Swapping side chains on a minibinder for a Chloroflexota ribonuclease P protein

Target, the ribonuclease P protein component from Chloroflexota: MNGSAIGVGKAERLKKSSDFRVVLQKGRFWADDLMGIRARPNAQGITRIGLITSKKIGKAVVRNRVKRLLREASKPLPIAPGWDIVIIARQAAAEAPYREIEACLRKLLKRANLLGEDG

Starting 76-residue binder: GVKVLVEEDEDTITFYITYDGKTYTFVIDKNSDEPKAKSKSGSSAVAKERFNERKEEFFEGKRDLLNNPEYEFDED

Predicted complex (target, then binder):
Amino acid sequence: MNGSAIGVGKAERLKKSSDFRVVLQKGRFWADDLMGIRARPNAQGITRIGLITSKKIGKAVVRNRVKRLLREASKPLPIAPGWDIVIIARQAAAEAPYREIEACLRKLLKRANLLGEDG
Amino acid sequence: GVKVLVEEDEDTITFYITYDGKTYTFVIDKNSDEPKAKSKSGSSAVAKERFNERKEEFFEGKRDLLNNPEYEFDED
């Protein structure tokens, strides 16, 4: 992760199951019909985002589409640094167009007070 | 249909259930010896049923989502 992560104020991926577990158990929760988020402060100083999908969304192709849309929706958002965030896509996300996924993610992050001007 | 918004803070979990143009609010006190929902809006059988369904989903997700075979976490 050399070079490309240094000086970037954008989120990285949350990868370890133990890190997912801490966020799921101790993070605060916000949810709408398409998805939920859990978030808590971290010690890394860089925001990390993990994705969980319900298998009720559909087959792997559909779940991969939803994960891709969530990653694309999160990239331009000015998410506050220093947070571990887990996004949990629900069954209704299976048929949602990008604009609805983006709007829902933006709304939840705003309600969680995780959006800032300097991102 | 029925829309659901869920918010969790330090002491409570709040469910906003919107049905037929009305929003019903259910609040669970996290610090009670026995957590109970308290409605702050009138009554609706539809809203209460949806709240009970969403409440069960919330607690299931909090308990151990990563060991639930109905969910997949993304490593790529």
């Amino acid at each position: 992760m050399n070079g490309s992560a240094i000086g970037v104020g954008k989120a990285e991926r949350l990868k370890k199951s133990s890190d997912f577990r801490v966020v799921l158990q101790k993070g605060r929760f916000w949810a709408d019909d398409l998805m939920g988020i859990r978030a808590r402060p971290n010690a890394q100083g860089i925001t990390r985002i993990g994705l969980i999908t319900s298998k009720k969304i559909g087959k792997a192709v559909v779940r991969n589409r939803v994960k891709r849309l969530l990653r694309e929706a999160s990239k331009p958002l000015p998410i506050a640094p220093g947070w571990d965030i887990v996004i949990i896509a629900r069954q209704a996300a299976a048929e949602a167009p990008y604009r609805e996924i983006e709007a829902c993610l933006r709304k939840l992050l705003k309600r969680a007070n995780l959006l800032g001007e300097d991102g | 249909g029925v829309k659901v918004l869920v918010e969790e803070d330090e002491d409570t979990i709040t469910f906003y259930i919107t049905y037929d143009g009305k929003t019903y609010t259910f609040v669970i006190d996290k610090n009670s010896d026995e957590p109970k929902a308290k409605s702050k809006s009138g009554s609706s059988a539809v809203a209460k049923e949806r709240f009970n369904e969403r409440k069960e989903e919330f607690f299931e997700g909090k308990r151990d989502l990563l060991n639930n075979p109905e969910y997949e976490f993304d490593e790529d």

The structures and binding effects below were all predicted by computer, and none was measured.

1. The first mutant was E57→Y, at a binder helix glutamate that formed a salt bridge with target R90. Relative to the starting design, predicted binding deteriorated sharply. Tyrosine still lay against R90, but that contact probably could not replace the charge pairing.

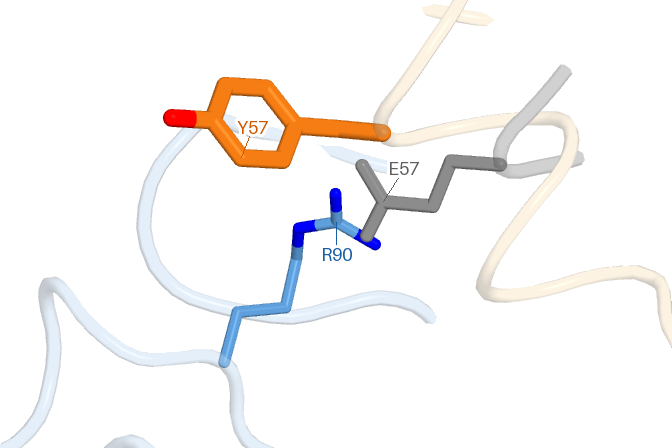
E57→Y beside target R90, with the old side chain gray, the new one orange and target residues blue. Throughout, dashed lines are the polar contacts of just the one model drawn; the discussion ignores those that don't recur across predictions.

2. E8→D came with F58→K. Binder E8, on the first strand, hydrogen-bonded to target R28 and F29 and paired with R38, while helix residue F58 rested against F29. Computationally, this mutant bound very unfavorably compared with the working design, still the starting sequence. It found no reliable placement. Shortening the acid and trading a ring for a charge could each have hurt.

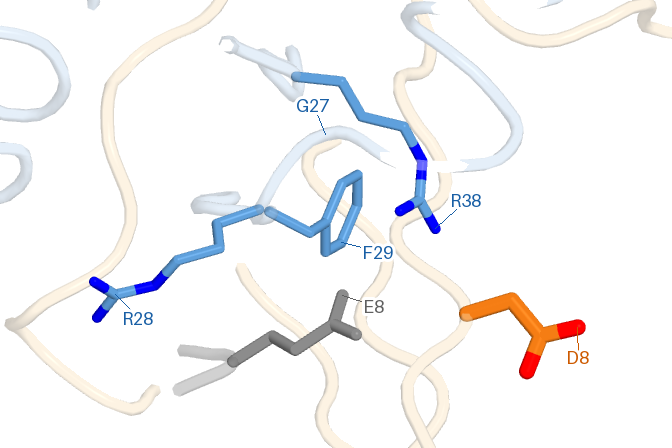
E8→D, laid onto the earlier design's pose, with target G27, R28, F29 and R38.

3. V4→Y replaced a first-strand valine whose backbone hydrogen-bonded to target D33. The mutant was a weaker predicted hit than the working design. Tyrosine touched target A31, D32 and D33 and hydrogen-bonded to D32 and R90, so the contacts do not explain the loss.

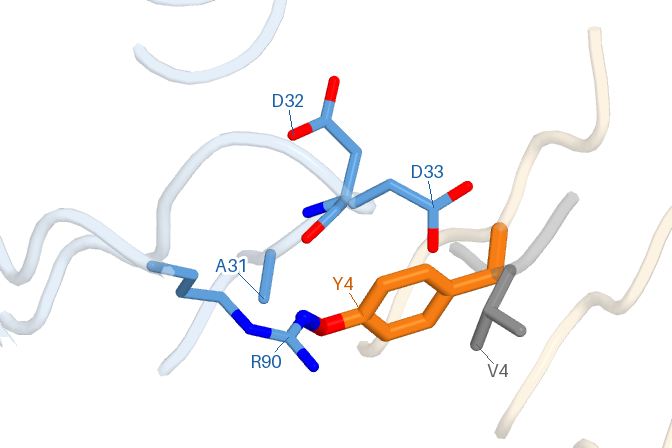
V4→Y with target A31, D32, D33 and R90.

4. E8→I removed the glutamate that met target R28, F29 and R38. Modelled binding fell steeply, and the complex had no trustworthy arrangement. Isoleucine suits strands but cannot pair with an arginine, so the missing acid was a plausible cause.

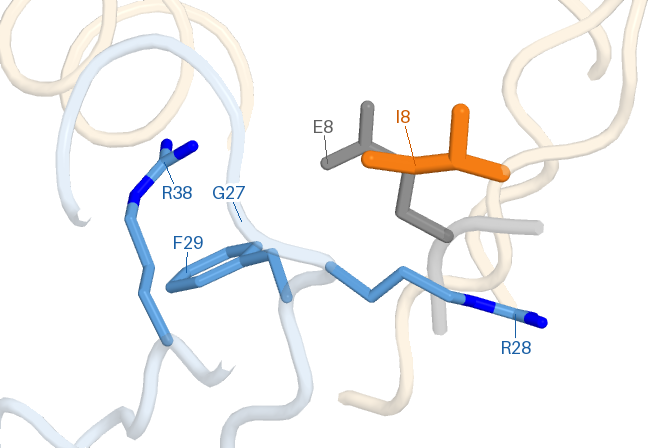
E8→I with target G27, R28, F29 and R38.

5. E57→Q returned to the salt bridge with target R90. In the prediction, this mutant compared unfavorably with the working design. Glutamine kept a similar shape and hydrogen-bonded to R90. Together with the tyrosine result, that suggested the charge itself mattered.

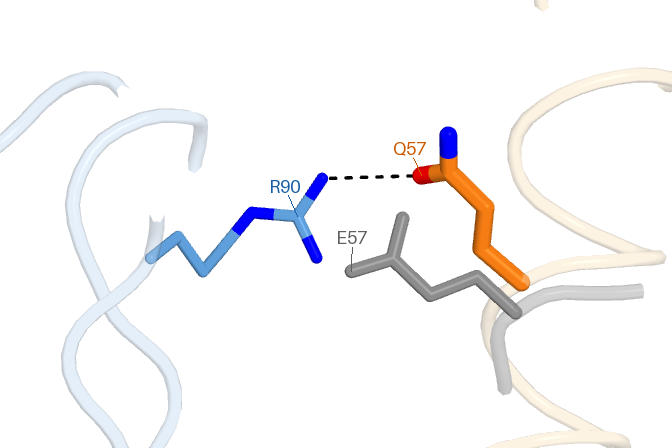
E57→Q with target R90.

6. V4→R changed the valine whose backbone met target D33. It gave a far weaker predicted hit, with no dependable docking. Arginine might seem suited to target D32 and D33, but target R90 was also close. Since tyrosine lost ground too, this site may prefer a small side chain.

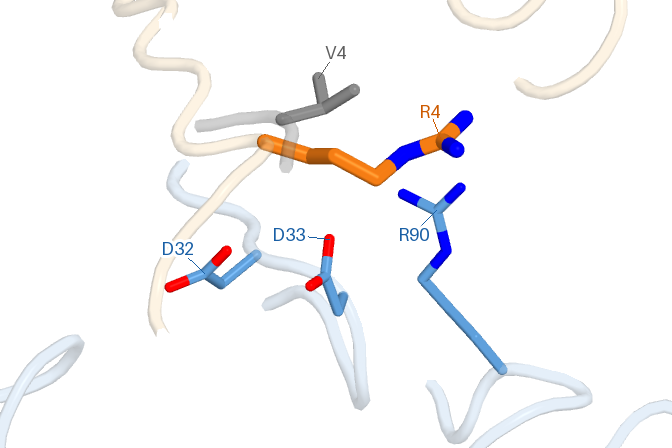
V4→R with target D32, D33 and R90.

7. E75→G removed a tail glutamate that only grazed target R13 and K15. Predicted binding improved, and this mutant became the working design. Glycine itself hardly touched K15, but binder D76 gained a backbone hydrogen bond to it, Y71 reached target I88, and E8 added a hydrogen bond to target F29. Glycine's flexibility may have let the tail settle better.

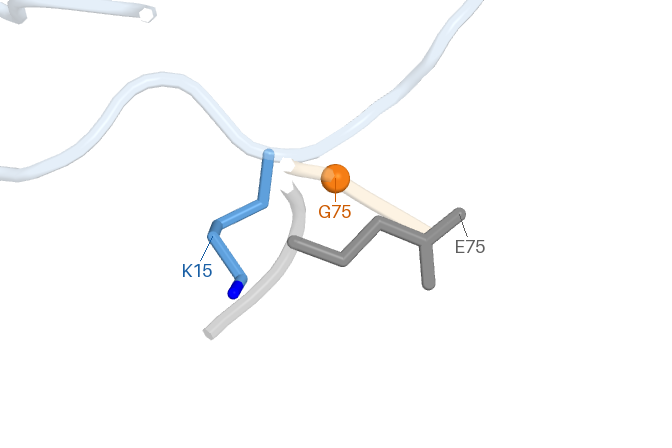
E75→G with target K15.

8. E70→D shortened a loop residue that made a backbone hydrogen bond with target K55. Computationally, the mutant bound comparably to the working design and was not kept. The bond survived, as one might expect when both partners are main-chain atoms.

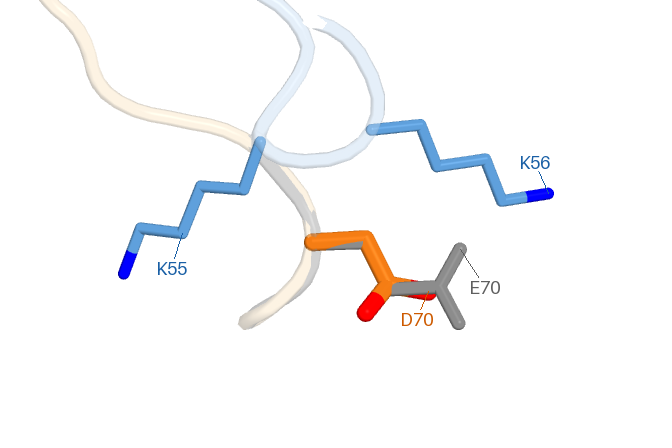
E70→D with target K55 and K56.

9. R54→D reversed a positive charge on the binder helix that sat near target R90. The result was a weaker predicted hit. Aspartate did form a salt bridge with R90, but binder E8 lost its bridge to target R38, and L5 left target D32. Those losses may have outweighed the local gain.

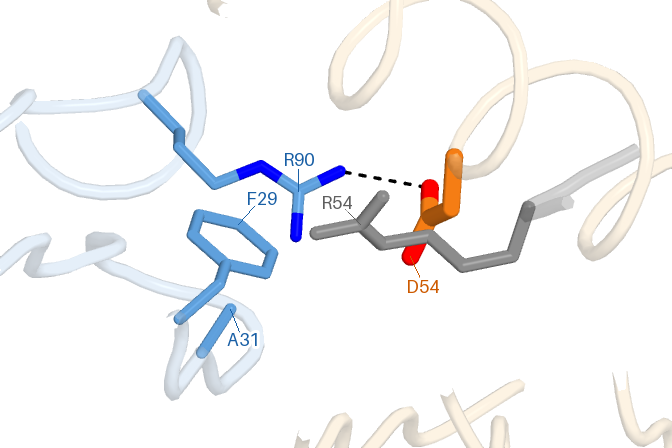
R54→D with target F29, A31 and R90.

10. D74→W replaced an aspartate that paired with target K67 and R71 and bonded to the backbone of L51. Expected binding was essentially unchanged, and the swap was dropped. Tryptophan kept the backbone bond, lay against target L51, I52 and K67, and hydrogen-bonded to T53 and R71. These contacts perhaps compensated for the lost salt bridges.

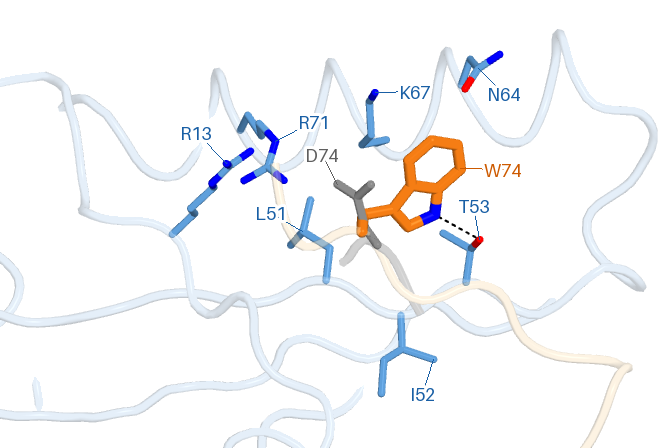
D74→W with target R13, L51, I52, T53, N64, K67 and R71.

11. R54→S and E70→N changed the arginine near target R90 and the glutamate bonded to target K55. In the model, the pair bound much less favorably than the working design. N70 kept the backbone bond, S54 had no lasting contact, and the binder's first strand lost hydrogen bonds to target D33 and F29. Neither swap could be singled out, although removing R54 had now twice accompanied a loss.

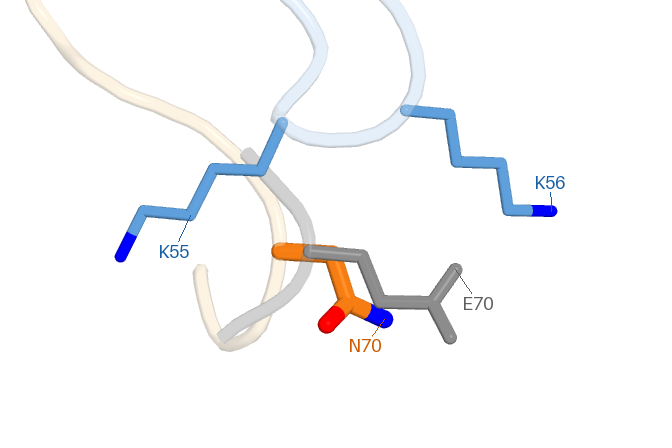
E70→N with target K55 and K56.

12. F58→W enlarged the ring resting against target F29. This was a comparable predicted hit, so the working design stayed. Tryptophan retained F29 and made a backbone hydrogen bond to target R38, while binder E8 lost its salt bridge there. Gain and loss may have cancelled.

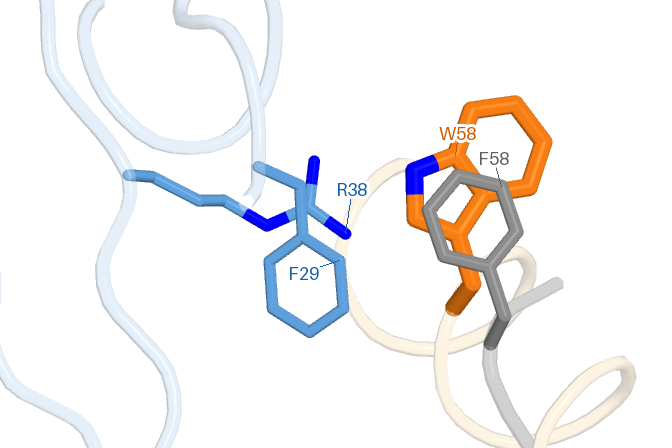
F58→W with target F29 and R38.

13. G61→E put a side chain at a helix position that had no consistent target contact. Predicted binding improved, and the swap joined G75 in the working design. E61 formed a salt bridge with target R90, already the partner of binder E57. That pairing was a likely reason, and glutamate also favors helices more than glycine does. Elsewhere contacts shifted, with binder D9 reaching target R28 and V4 leaving target D33.

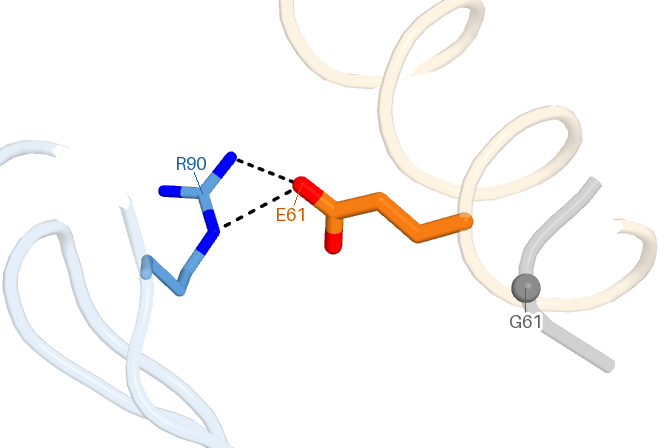
G61→E with target R90.

14. E60→D came with E70→D. Binder E60 had no regular target partner, while E70 bonded to the backbone of target K55 and now also touched K56. Computed binding was comparable to the working design's, and neither swap was kept. D60 stayed out of contact, and D70 held the K55 bond but not the K56 contact, apparently at little cost.

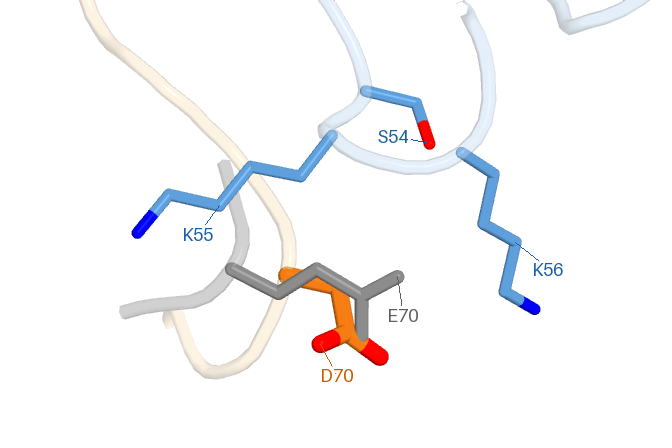
E70→D with target S54, K55 and K56.

15. E70→D was then tried alone on the E61-containing design, again replacing the glutamate at target K55 and K56. It was a comparable predicted hit and was set aside. This time aspartate merely brushed target T53 and K55, suggesting that even the backbone bond was not decisive.

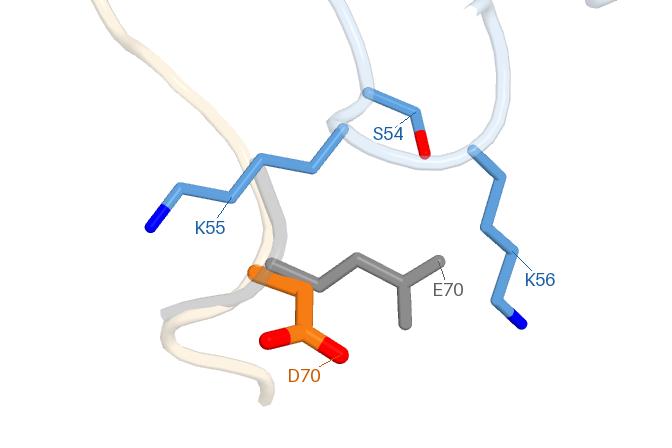
E70→D alone, with target S54, K55 and K56.

16. L65→M changed a helix leucine nestled against target L24, I52 and I88. Modelled binding held steady, and leucine was retained. Methionine reached the same residues, so this hydrophobic patch seemed to accept either nonpolar shape.

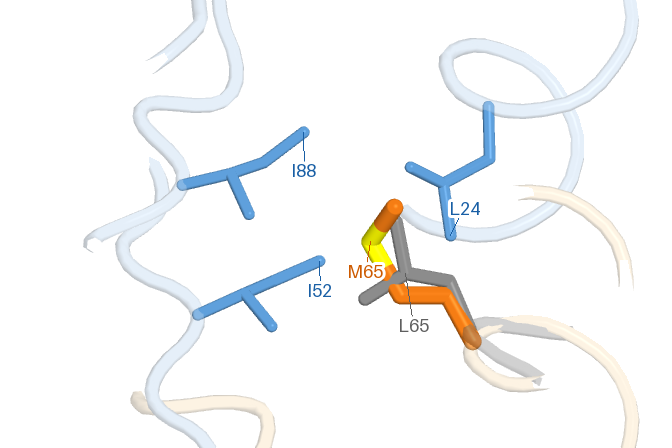
L65→M with target L24, I52 and I88.

17. E8→I was combined with K62→W. Binder E8 bonded to the backbone of target F29 and paired with R38, and K62 sat near that same arginine. Computationally, the mutant bound far less favorably than the working design. I8 touched F29 but lost both polar interactions, while W62 spread across target F29, G36, I88 and R90. Since E8→I alone had been damaging on the starting design, it was the likelier cause, and the effect of W62 remained unknown.

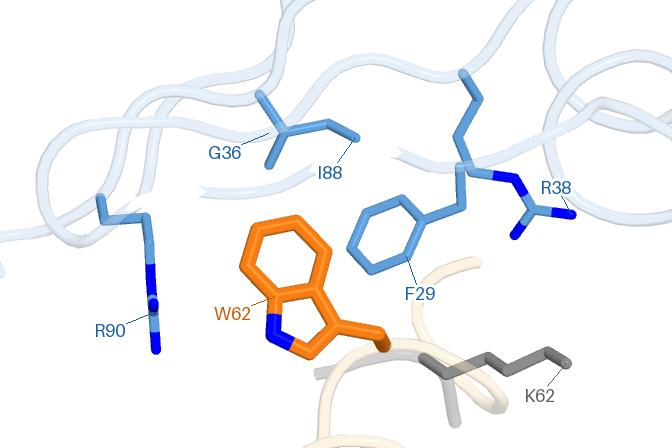
K62→W with target F29, G36, R38, I88 and R90.

18. P69→V and E70→R changed neighboring loop residues. Binder P69 had no stable target contact by then, and E70 met target K55 and K56. The pair was a stronger predicted hit and became the working design. V69 stayed out of contact and R70 kept only the K55 backbone bond, but binder Y71 regained target I88 and D74 gained a salt bridge with target K67. The altered loop may have seated the following strand better, though neither swap was tested alone.

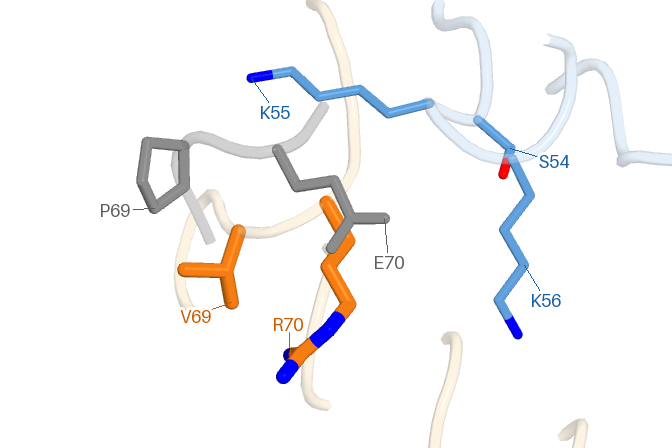
P69→V and E70→R with target S54, K55 and K56.

That last mutant was the best overall. It carried G61→E, P69→V, E70→R and E75→G, and was predicted to bind far better than the starting design, with a confidently modelled interface.

Final binder: GVKVLVEEDEDTITFYITYDGKTYTFVIDKNSDEPKAKSKSGSSAVAKERFNERKEEFFEEKRDLLNNVRYEFDGD

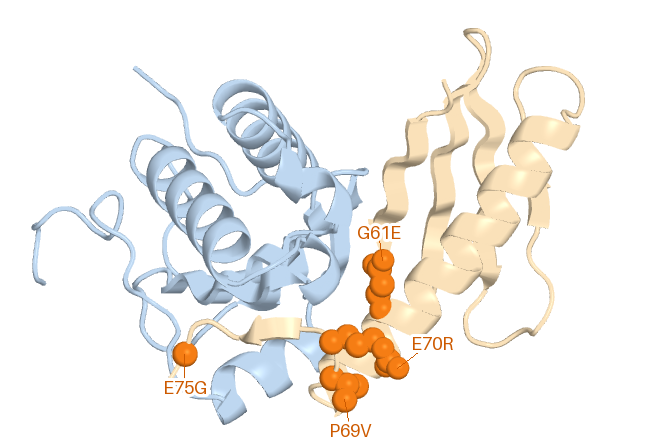
The whole final complex, with the target pale blue, the binder pale orange and side chains that differ from the start as orange spheres.

For this target, the predictions favored backbone pairing at both ends of the binder: V6 and E8 with target A31 and F29, and E72 and D74 with target T53 and L51. Acids met the target's basic residues, above all binder E8 at R38 and binder E57 and E61 at R90. Binder E7, E72 and D74 made further salt bridges, although position 74 also tolerated tryptophan.

The favored nonpolar contacts were an aromatic ring at binder 58 against target F29, and leucine or methionine at 65 against target L24, I52 and I88. Binder Y71 and F73 covered that same patch but were never varied. Glycine was favored over glutamate at 75, and V69 with R70 was favored as a pair.

The predictions argued against removing the acid at binder 8 or 57, putting a large side chain at 4, or replacing R54, despite its closeness to target R90. Extra contacts or a new salt bridge did not guarantee better predicted binding, particularly when existing interactions were lost in exchange.